A tryptophan sits on a stretch of loop in this target, a YbaK/EbsC family protein from Eubacteriales, with a cysteine on one side and a valine on the other. A 66-residue minibinder lays two helices against this stretch and its surroundings. All structures and binding changes here are a computational model's predictions, not experimental observations.

Target: MYEQEKRAREYLEKLGLADRIIDFHNTDITIESTSLATGIEPDRICKGLAFKGKGGTGIVVIASGNSQVSNRKFQNVMGIRPSMISAENVEDIVGHKAGTINPFCLNETARLYLDTSILKHKGKTVFPGIGGEDSVVELTIEELEKITDPVCWVSVTK

Starting binder: SEEELERIYERMLELGLEIFGDHEAAPDFAHAVRHYSREHGVSLAEAMEGPHLEEVVRRVRELRAQ

Computed backbone of the complex, before any changes:
Amino acid sequence: MYEQEKRAREYLEKLGLADRIIDFHNTDITIESTSLATGIEPDRICKGLAFKGKGGTGIVVIASGNSQVSNRKFQNVMGIRPSMISAENVEDIVGHKAGTINPFCLNETARLYLDTSILKHKGKTVFPGIGGEDSVVELTIEELEKITDPVCWVSVTK
Amino acid sequence: SEEELERIYERMLELGLEIFGDHEAAPDFAHAVRHYSREHGVSLAEAMEGPHLEEVVRRVRELRAQ
Repeated sequence: MYEQEKRAREYLEKLGLADRIIDFHNTDITIESTSLATGIEPDRICKGLAFKGKGGTGIVVIASGNSQVSNRKFQNVMGIRPSMISAENVEDIVGHKAGTINPFCLNETARLYLDTSILKHKGKTVFPGIGGEDSVVELTIEELEKITDPVCWVSVTK
Repeated sequence: SEEELERIYERMLELGLEIFGDHEAAPDFAHAVRHYSREHGVSLAEAMEGPHLEEVVRRVRELRAQ
């Protein structure tokens, strides 16, 4: 188990949400493979995208599994073109290994945003990763926002 | 409704950008609106008007002056 996943599990445990963690066997680290392993609709699985911010910082966006970044919307909100943090640098900036970007326990050099693509699931639950290959946590939109305290909600996907 | 929430979130960022003229300050403004709304038990829309807005703007300006 990665140290990042241990931190996320400990955080959820402190909040009384450890029983919301879903463990599964994953053959790959993709939205599609996670959906197949769990039976969760891809649209309700959250993905984490890590972009370069100003001054060597990171911008982390949590969005619906079916969404894609809109360059125009991202630039309108962030004031810069979207550019992914390289696999070699993302752990140092964000605190998460490449392919496992999630909304929990980010380094202070990264800022967390929730994308409005997940708001369609208000009144239901969504399933962000927790920093491993084989686990997600089931949360309401309200729970996700409260426990991760993002900078804000943004509309940067299509 | 989900559409109404999306419009409110977009409006917060638009208003922050109008007031501060800065893409880094606009997200900080939106964050401050959300926290003010929760602290005072007012809606997000209410937090962006009148004396509430004046207080939110003051908080953001103080943070950025440090």

Each variant makes one edit to the reference, the best design so far, and is compared with it.

## Variant 1: R34I

R34, on the binder's second helix, forms salt bridges with target E145 and D149 and hydrogen bonds to the backbone of P150 and V151. Is predicted binding gained or reduced with R34I?

Result: Reduced, by a lot. The model no longer places the binder with confidence, so the new contacts are unknown. Isoleucine has neither charge nor side-chain hydrogen-bond donors, and this acidic patch probably needs them.

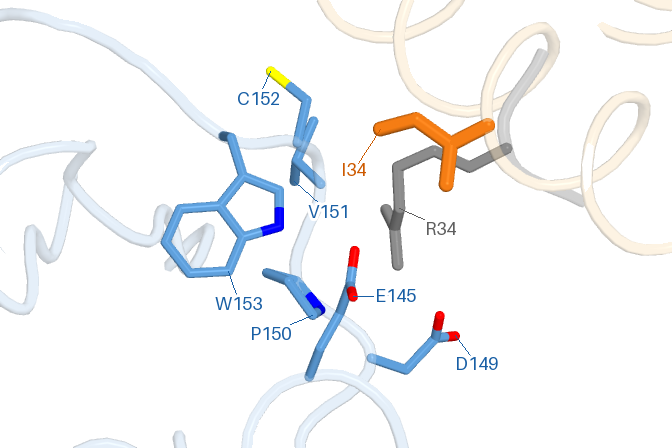
R34I near target E145, D149, P150 and V151, with the old side chain gray, the new one orange and target residues blue. Here and below, any dashes link polar atoms that lie close in one sampled model; the discussion ignores those that don't recur across predictions.

## Variant 2: E6Y

On the first helix, binder E6 hydrogen bonds to target T116 and S155. Will the target be bound less tightly in the model after E6Y?

Result: Yes, far less tightly. Tyrosine rests against both residues but hydrogen bonds to neither. A bulky ring seems a poor partner for these small hydroxyl side chains.

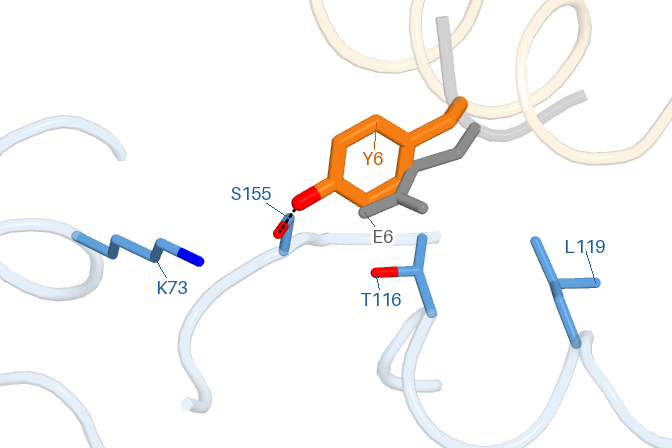
E6Y beside target T116 and S155.

## Variant 3: L5Y

Binder L5, also on the first helix, packs against target L119 and K122. Is L5Y predicted to be beneficial, detrimental or neutral?

Result: Strongly detrimental. Tyrosine keeps L119 but loses K122, and binder E6 lets go of target S155. Although binder R34 picks up target C152, the larger ring likely disturbs how the first helix sits.

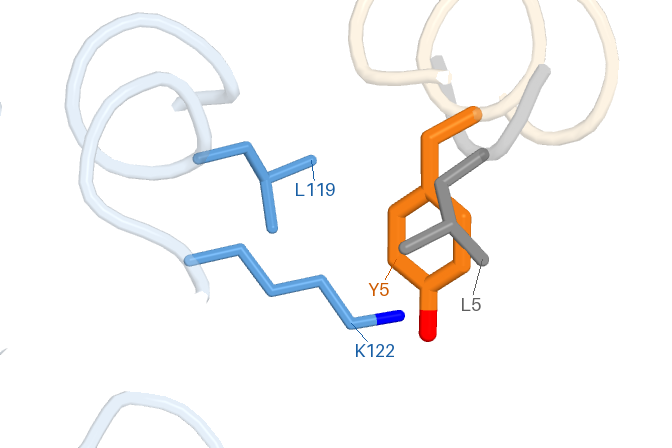
L5Y beside target L119 and K122.

## Variant 4: H31W

Binder H31, on the second helix, hydrogen bonds to target D149 and lies against V151. Is predicted binding diminished in the H31W variant?

Result: Yes, greatly diminished. Tryptophan still touches V151, but the bond to D149 is gone. Its bulk may add to the cost of losing that polar contact.

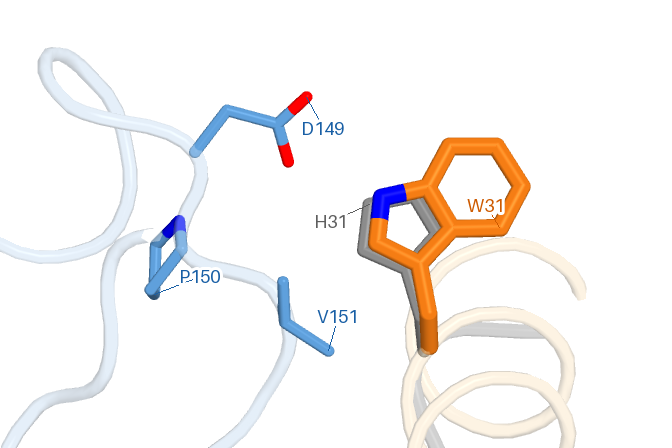
H31W with target D149, P150 and V151.

## Variant 5: H31M

Here the same histidine, with its contacts to target D149 and V151, becomes a flexible methionine. What would you expect H31M to do to binding strength, if anything?

Result: Probably weaken it, though less than tryptophan. Again only V151 remains. Binder R34 gains target C152, but L5, E6 and Y9 on the first helix all shed contacts. Together, the two replacements suggest a preference for a compact, polar side chain.

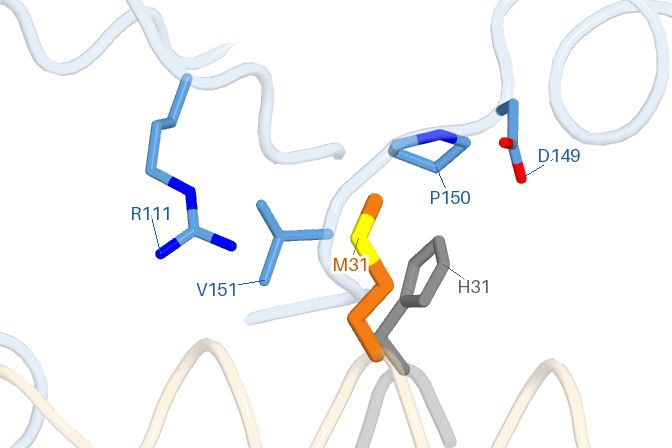
H31M with target R111, D149 and V151.

## Variant 6: P27L

Binder P27, on the second helix, rests against Y113 on a target strand. Is predicted binding gained or reduced with P27L?

Result: Gained, and P27L joins the reference. Leucine keeps the Y113 contact while its neighbors rearrange. Binder H31 trades its hydrogen bond to target D149 for one to the V151 backbone, so the D149 bond is evidently dispensable. Binder H23 swaps a hydrogen bond to target V77 for packing, R34 reaches target C152, and E24 loses its salt bridge to target K54. Removing a rigid proline may let the helix settle better.

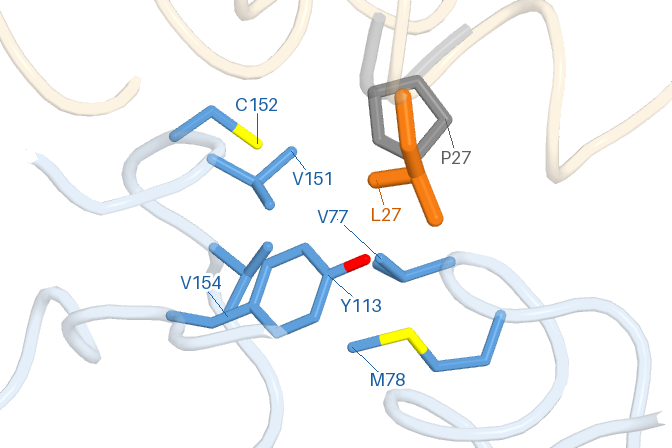
P27L among target V77, Y113, V151 and C152.

## Variant 7: Y9R

Binder Y9, on the first helix, packs against target L119 and W153 and hydrogen bonds to the latter. Will the target be bound less tightly in the model after Y9R?

Result: Yes, much less tightly. Arginine retains only packing with W153. Binder E2 also loses target K120, and E6 loses target T116. The aromatic ring probably seats this helix on a greasy surface that suits a charged group poorly.

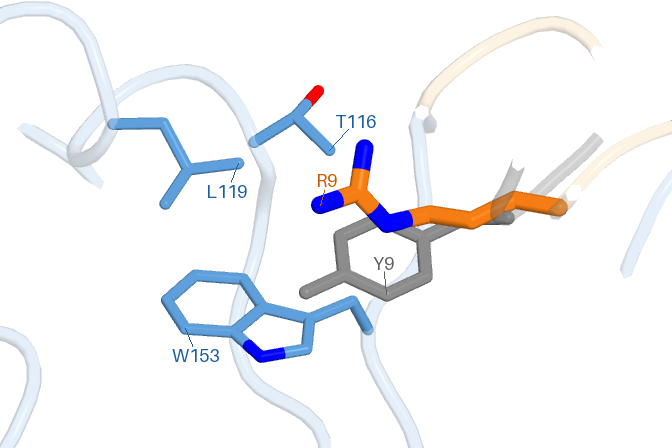
Y9R with target T116, L119 and W153.

## Variant 8: D28S

Binder D28, on the second helix, forms a salt bridge with target R111. Which label fits the prediction for D28S: beneficial, detrimental or neutral?

Result: Detrimental. Serine makes no lasting target contact, and binder R34 stops packing against target E145. The lost charge pair is the likeliest cause.

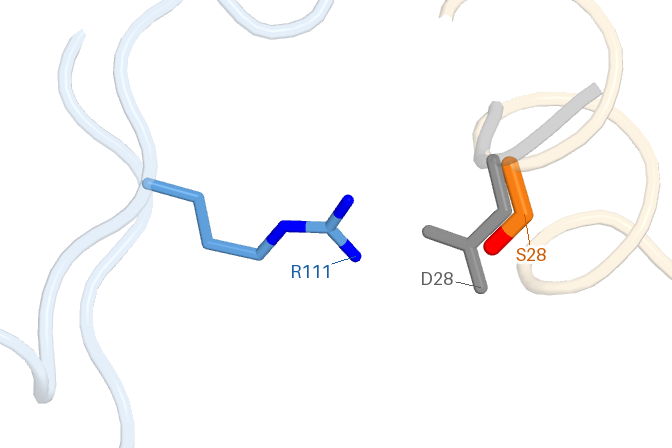
D28S opposite target R111.

## Variant 9: E24Q

Binder E24, early in the second helix, now only grazes target K54 and R111. Is predicted binding diminished in the E24Q variant?

Result: No, it is about the same, and the reference stands. Glutamine just brushes R111. Unlike D28, this acid seems too loosely engaged for its charge to matter.

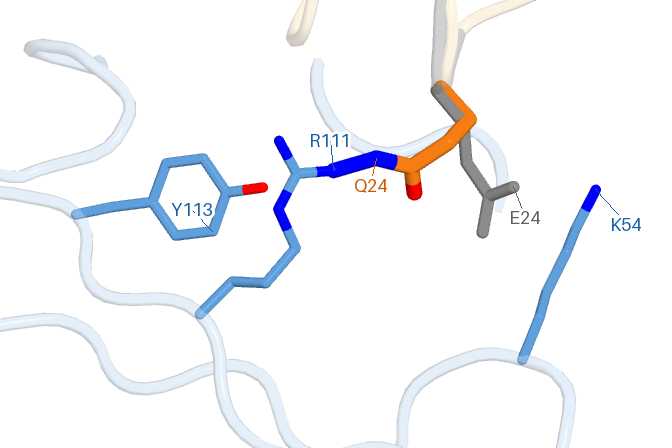
E24Q near target K54 and R111.

## Variant 10: E2W

At the start of the first helix, binder E2 lies against target L119 and K120. What should E2W do to predicted binding strength?

Result: Strengthen it, so E2W is carried forward. Tryptophan touches the same residues, and its broad ring plausibly covers the leucine and the lysine's carbon chain better. The gain comes even though binder H31 loses its hydrogen bond to the target's V151 backbone.

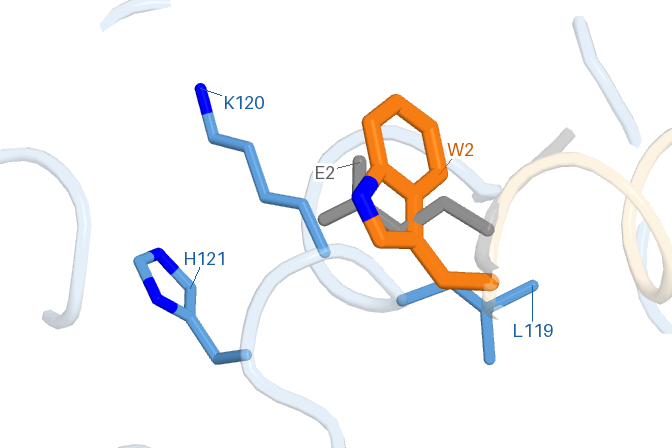
E2W beside target L119, K120 and H121.

## Variant 11: L27Q

Binder L27, introduced earlier, packs against target Y113. Is predicted binding gained or reduced with L27Q?

Result: Gained, and glutamine replaces leucine in the reference. It packs against Y113 and C152 and hydrogen bonds to R111, Y113 and the V77 backbone. Its amide likely satisfies polar groups that neither leucine nor proline could.

Elsewhere, binder Y9 gains target T116, and E10 takes over target S155 from E6. Binder R34 gives up its salt bridge to target E145 and its bond to the V151 backbone.

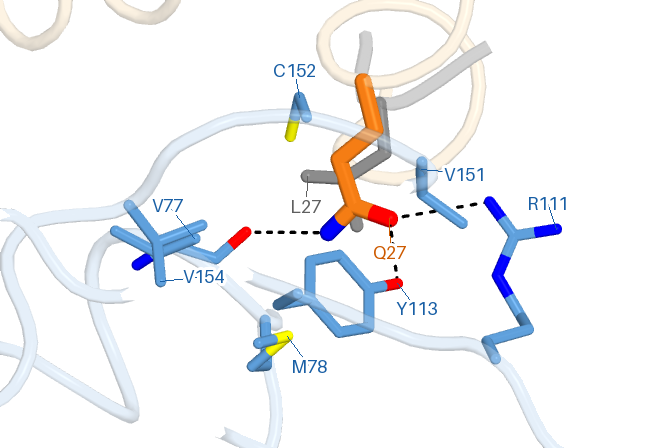
L27Q among target V77, R111, Y113 and C152.

## Variant 12: E24R

Binder E24 is left with only a faint touch on target K54. Will the target be bound less tightly in the model after the charge reversal E24R?

Result: No, about equally tightly, and the edit is not kept. Arginine packs against target R111, bringing like charges close. Packing and repulsion may cancel, or the position may simply matter little.

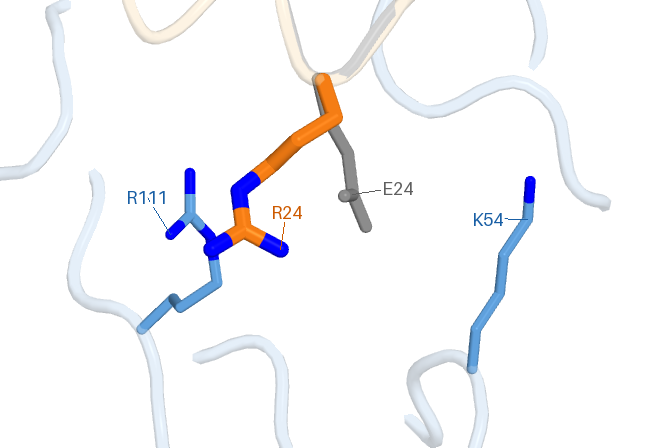
E24R near target K54 and R111.

## Variant 13: L13P

Binder L13, within the first helix, packs against target V77 and V154. Is L13P predicted to be beneficial, detrimental or neutral?

Result: Detrimental. Proline loses both valines and hardly reaches W153, while binder Y9 slips off target T116. Lost hydrophobic packing is a likely cause, and proline may also strain the helix.

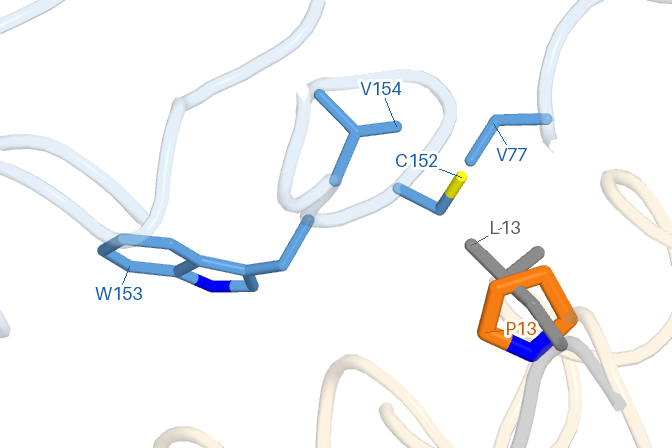
L13P with target V77, W153 and V154.

## Variant 14: E10I

Binder E10, on the first helix, touches and hydrogen bonds to target S155. Is predicted binding diminished in the E10I variant?

Result: No, it is essentially unchanged, and the reference keeps E10. Isoleucine still packs against S155, and binder E6 resumes hydrogen bonding to it, which may compensate.

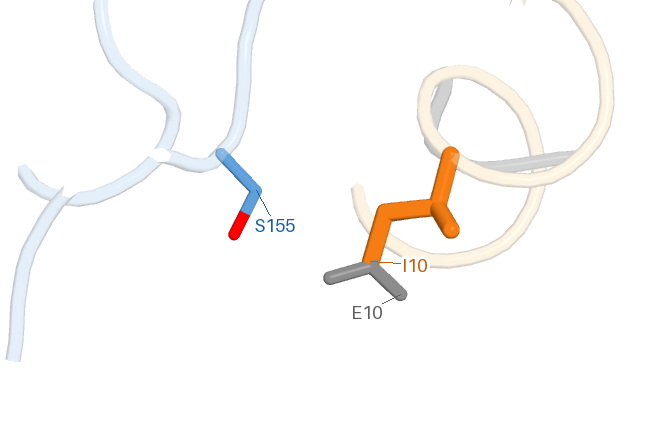
E10I beside target S155.

## Variant 15: E6Q

In the reference, binder E6 packs against and hydrogen bonds to target T116. What would you expect E6Q to do to binding strength, if anything?

Result: Probably nothing, so E6 stays. Glutamine preserves both interactions. Set beside the tyrosine variant, this suggests that shape and hydrogen bonding matter here more than charge.

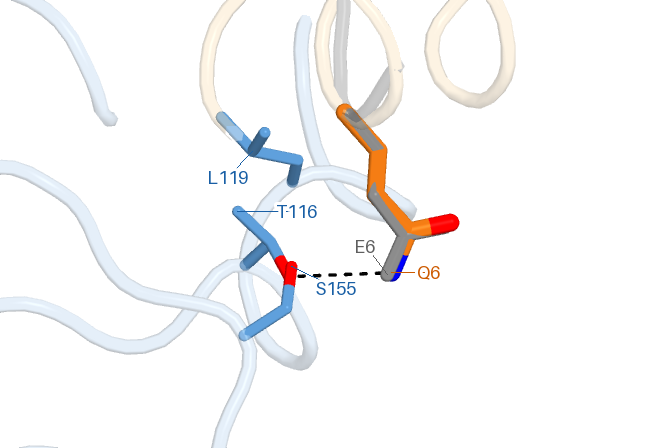
E6Q with target T116, L119 and S155.

## Variant 16: E24F

Binder E24, still only skimming target K54, now becomes aromatic. Is predicted binding gained or reduced with E24F?

Result: Neither; it holds about level, and the edit is dropped. Phenylalanine packs against K54 and R111, but binder L5, Y9 and L13 lose contact with target L119, T116 and V154, respectively. These changes may offset each other, though the position has been indifferent to every replacement.

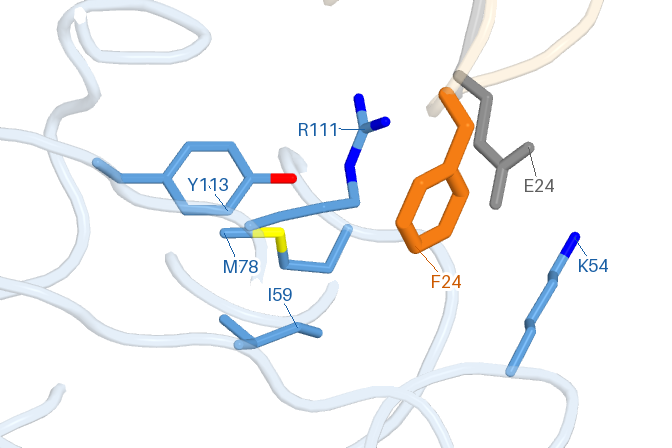
E24F near target K54, R111 and Y113.

## Variant 17: L13Y

Binder L13 sits against target V77 and V154. Will the target be bound less tightly in the model after L13Y?

Result: Yes, far less tightly. Tyrosine packs against V77 and hydrogen bonds to its backbone but loses V154, and binder Q27 loses its bond to target R111. The ring may be too large for this spot. Like proline, it fails to span the valines as leucine does.

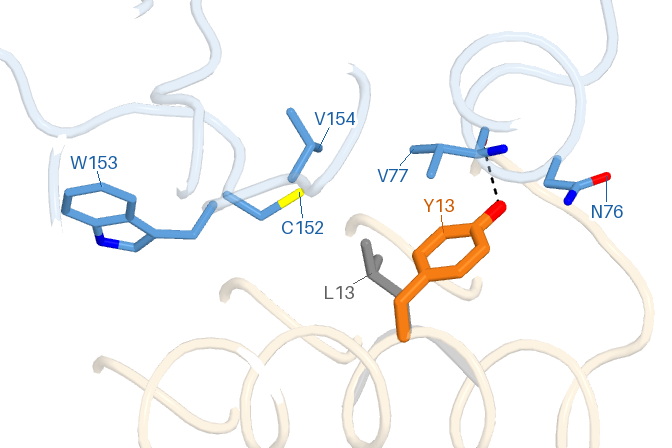
L13Y with target N76, V77 and V154.

## What this target wants

The best design comes from variant 11 and differs from the start by E2W and P27Q. It has a confidently modelled interface and is predicted to bind far better than the starting binder.

Final binder: SWEELERIYERMLELGLEIFGDHEAAQDFAHAVRHYSREHGVSLAEAMEGPHLEEVVRRVRELRAQ

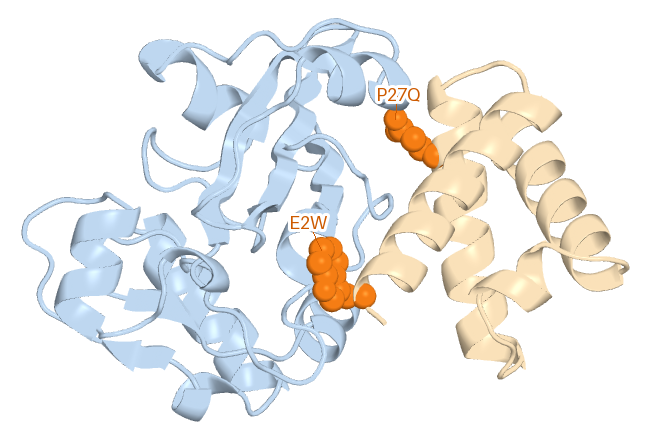
The final complex, with the target pale blue, the binder pale orange and the side chains that differ from the start as orange spheres.

On the binder's first helix, the predictions favor fitted hydrophobic packing: tryptophan at 2 over target L119 and K120, leucine at 5 against L119 and K122, tyrosine at 9 against L119 and W153, and leucine at 13 across V77 and V154. Position 6 suits glutamate or glutamine, either of which can hydrogen bond to target T116.

On the second helix, they favor polar partners: glutamine at 27 for target V77, R111 and Y113, aspartate at 28 for R111, histidine at 31 beside V151, and arginine at 34 for D149 and the P150 backbone. Binder H23, A30, H35 and R38 also contact the target but are untested. Positions 10 and 24 tolerate the replacements tried.

The predictions argue against tyrosine at 5, 6 or 13, proline at 13, arginine at 9, tryptophan or methionine at 31, and removing the charged side chains at 28 or 34.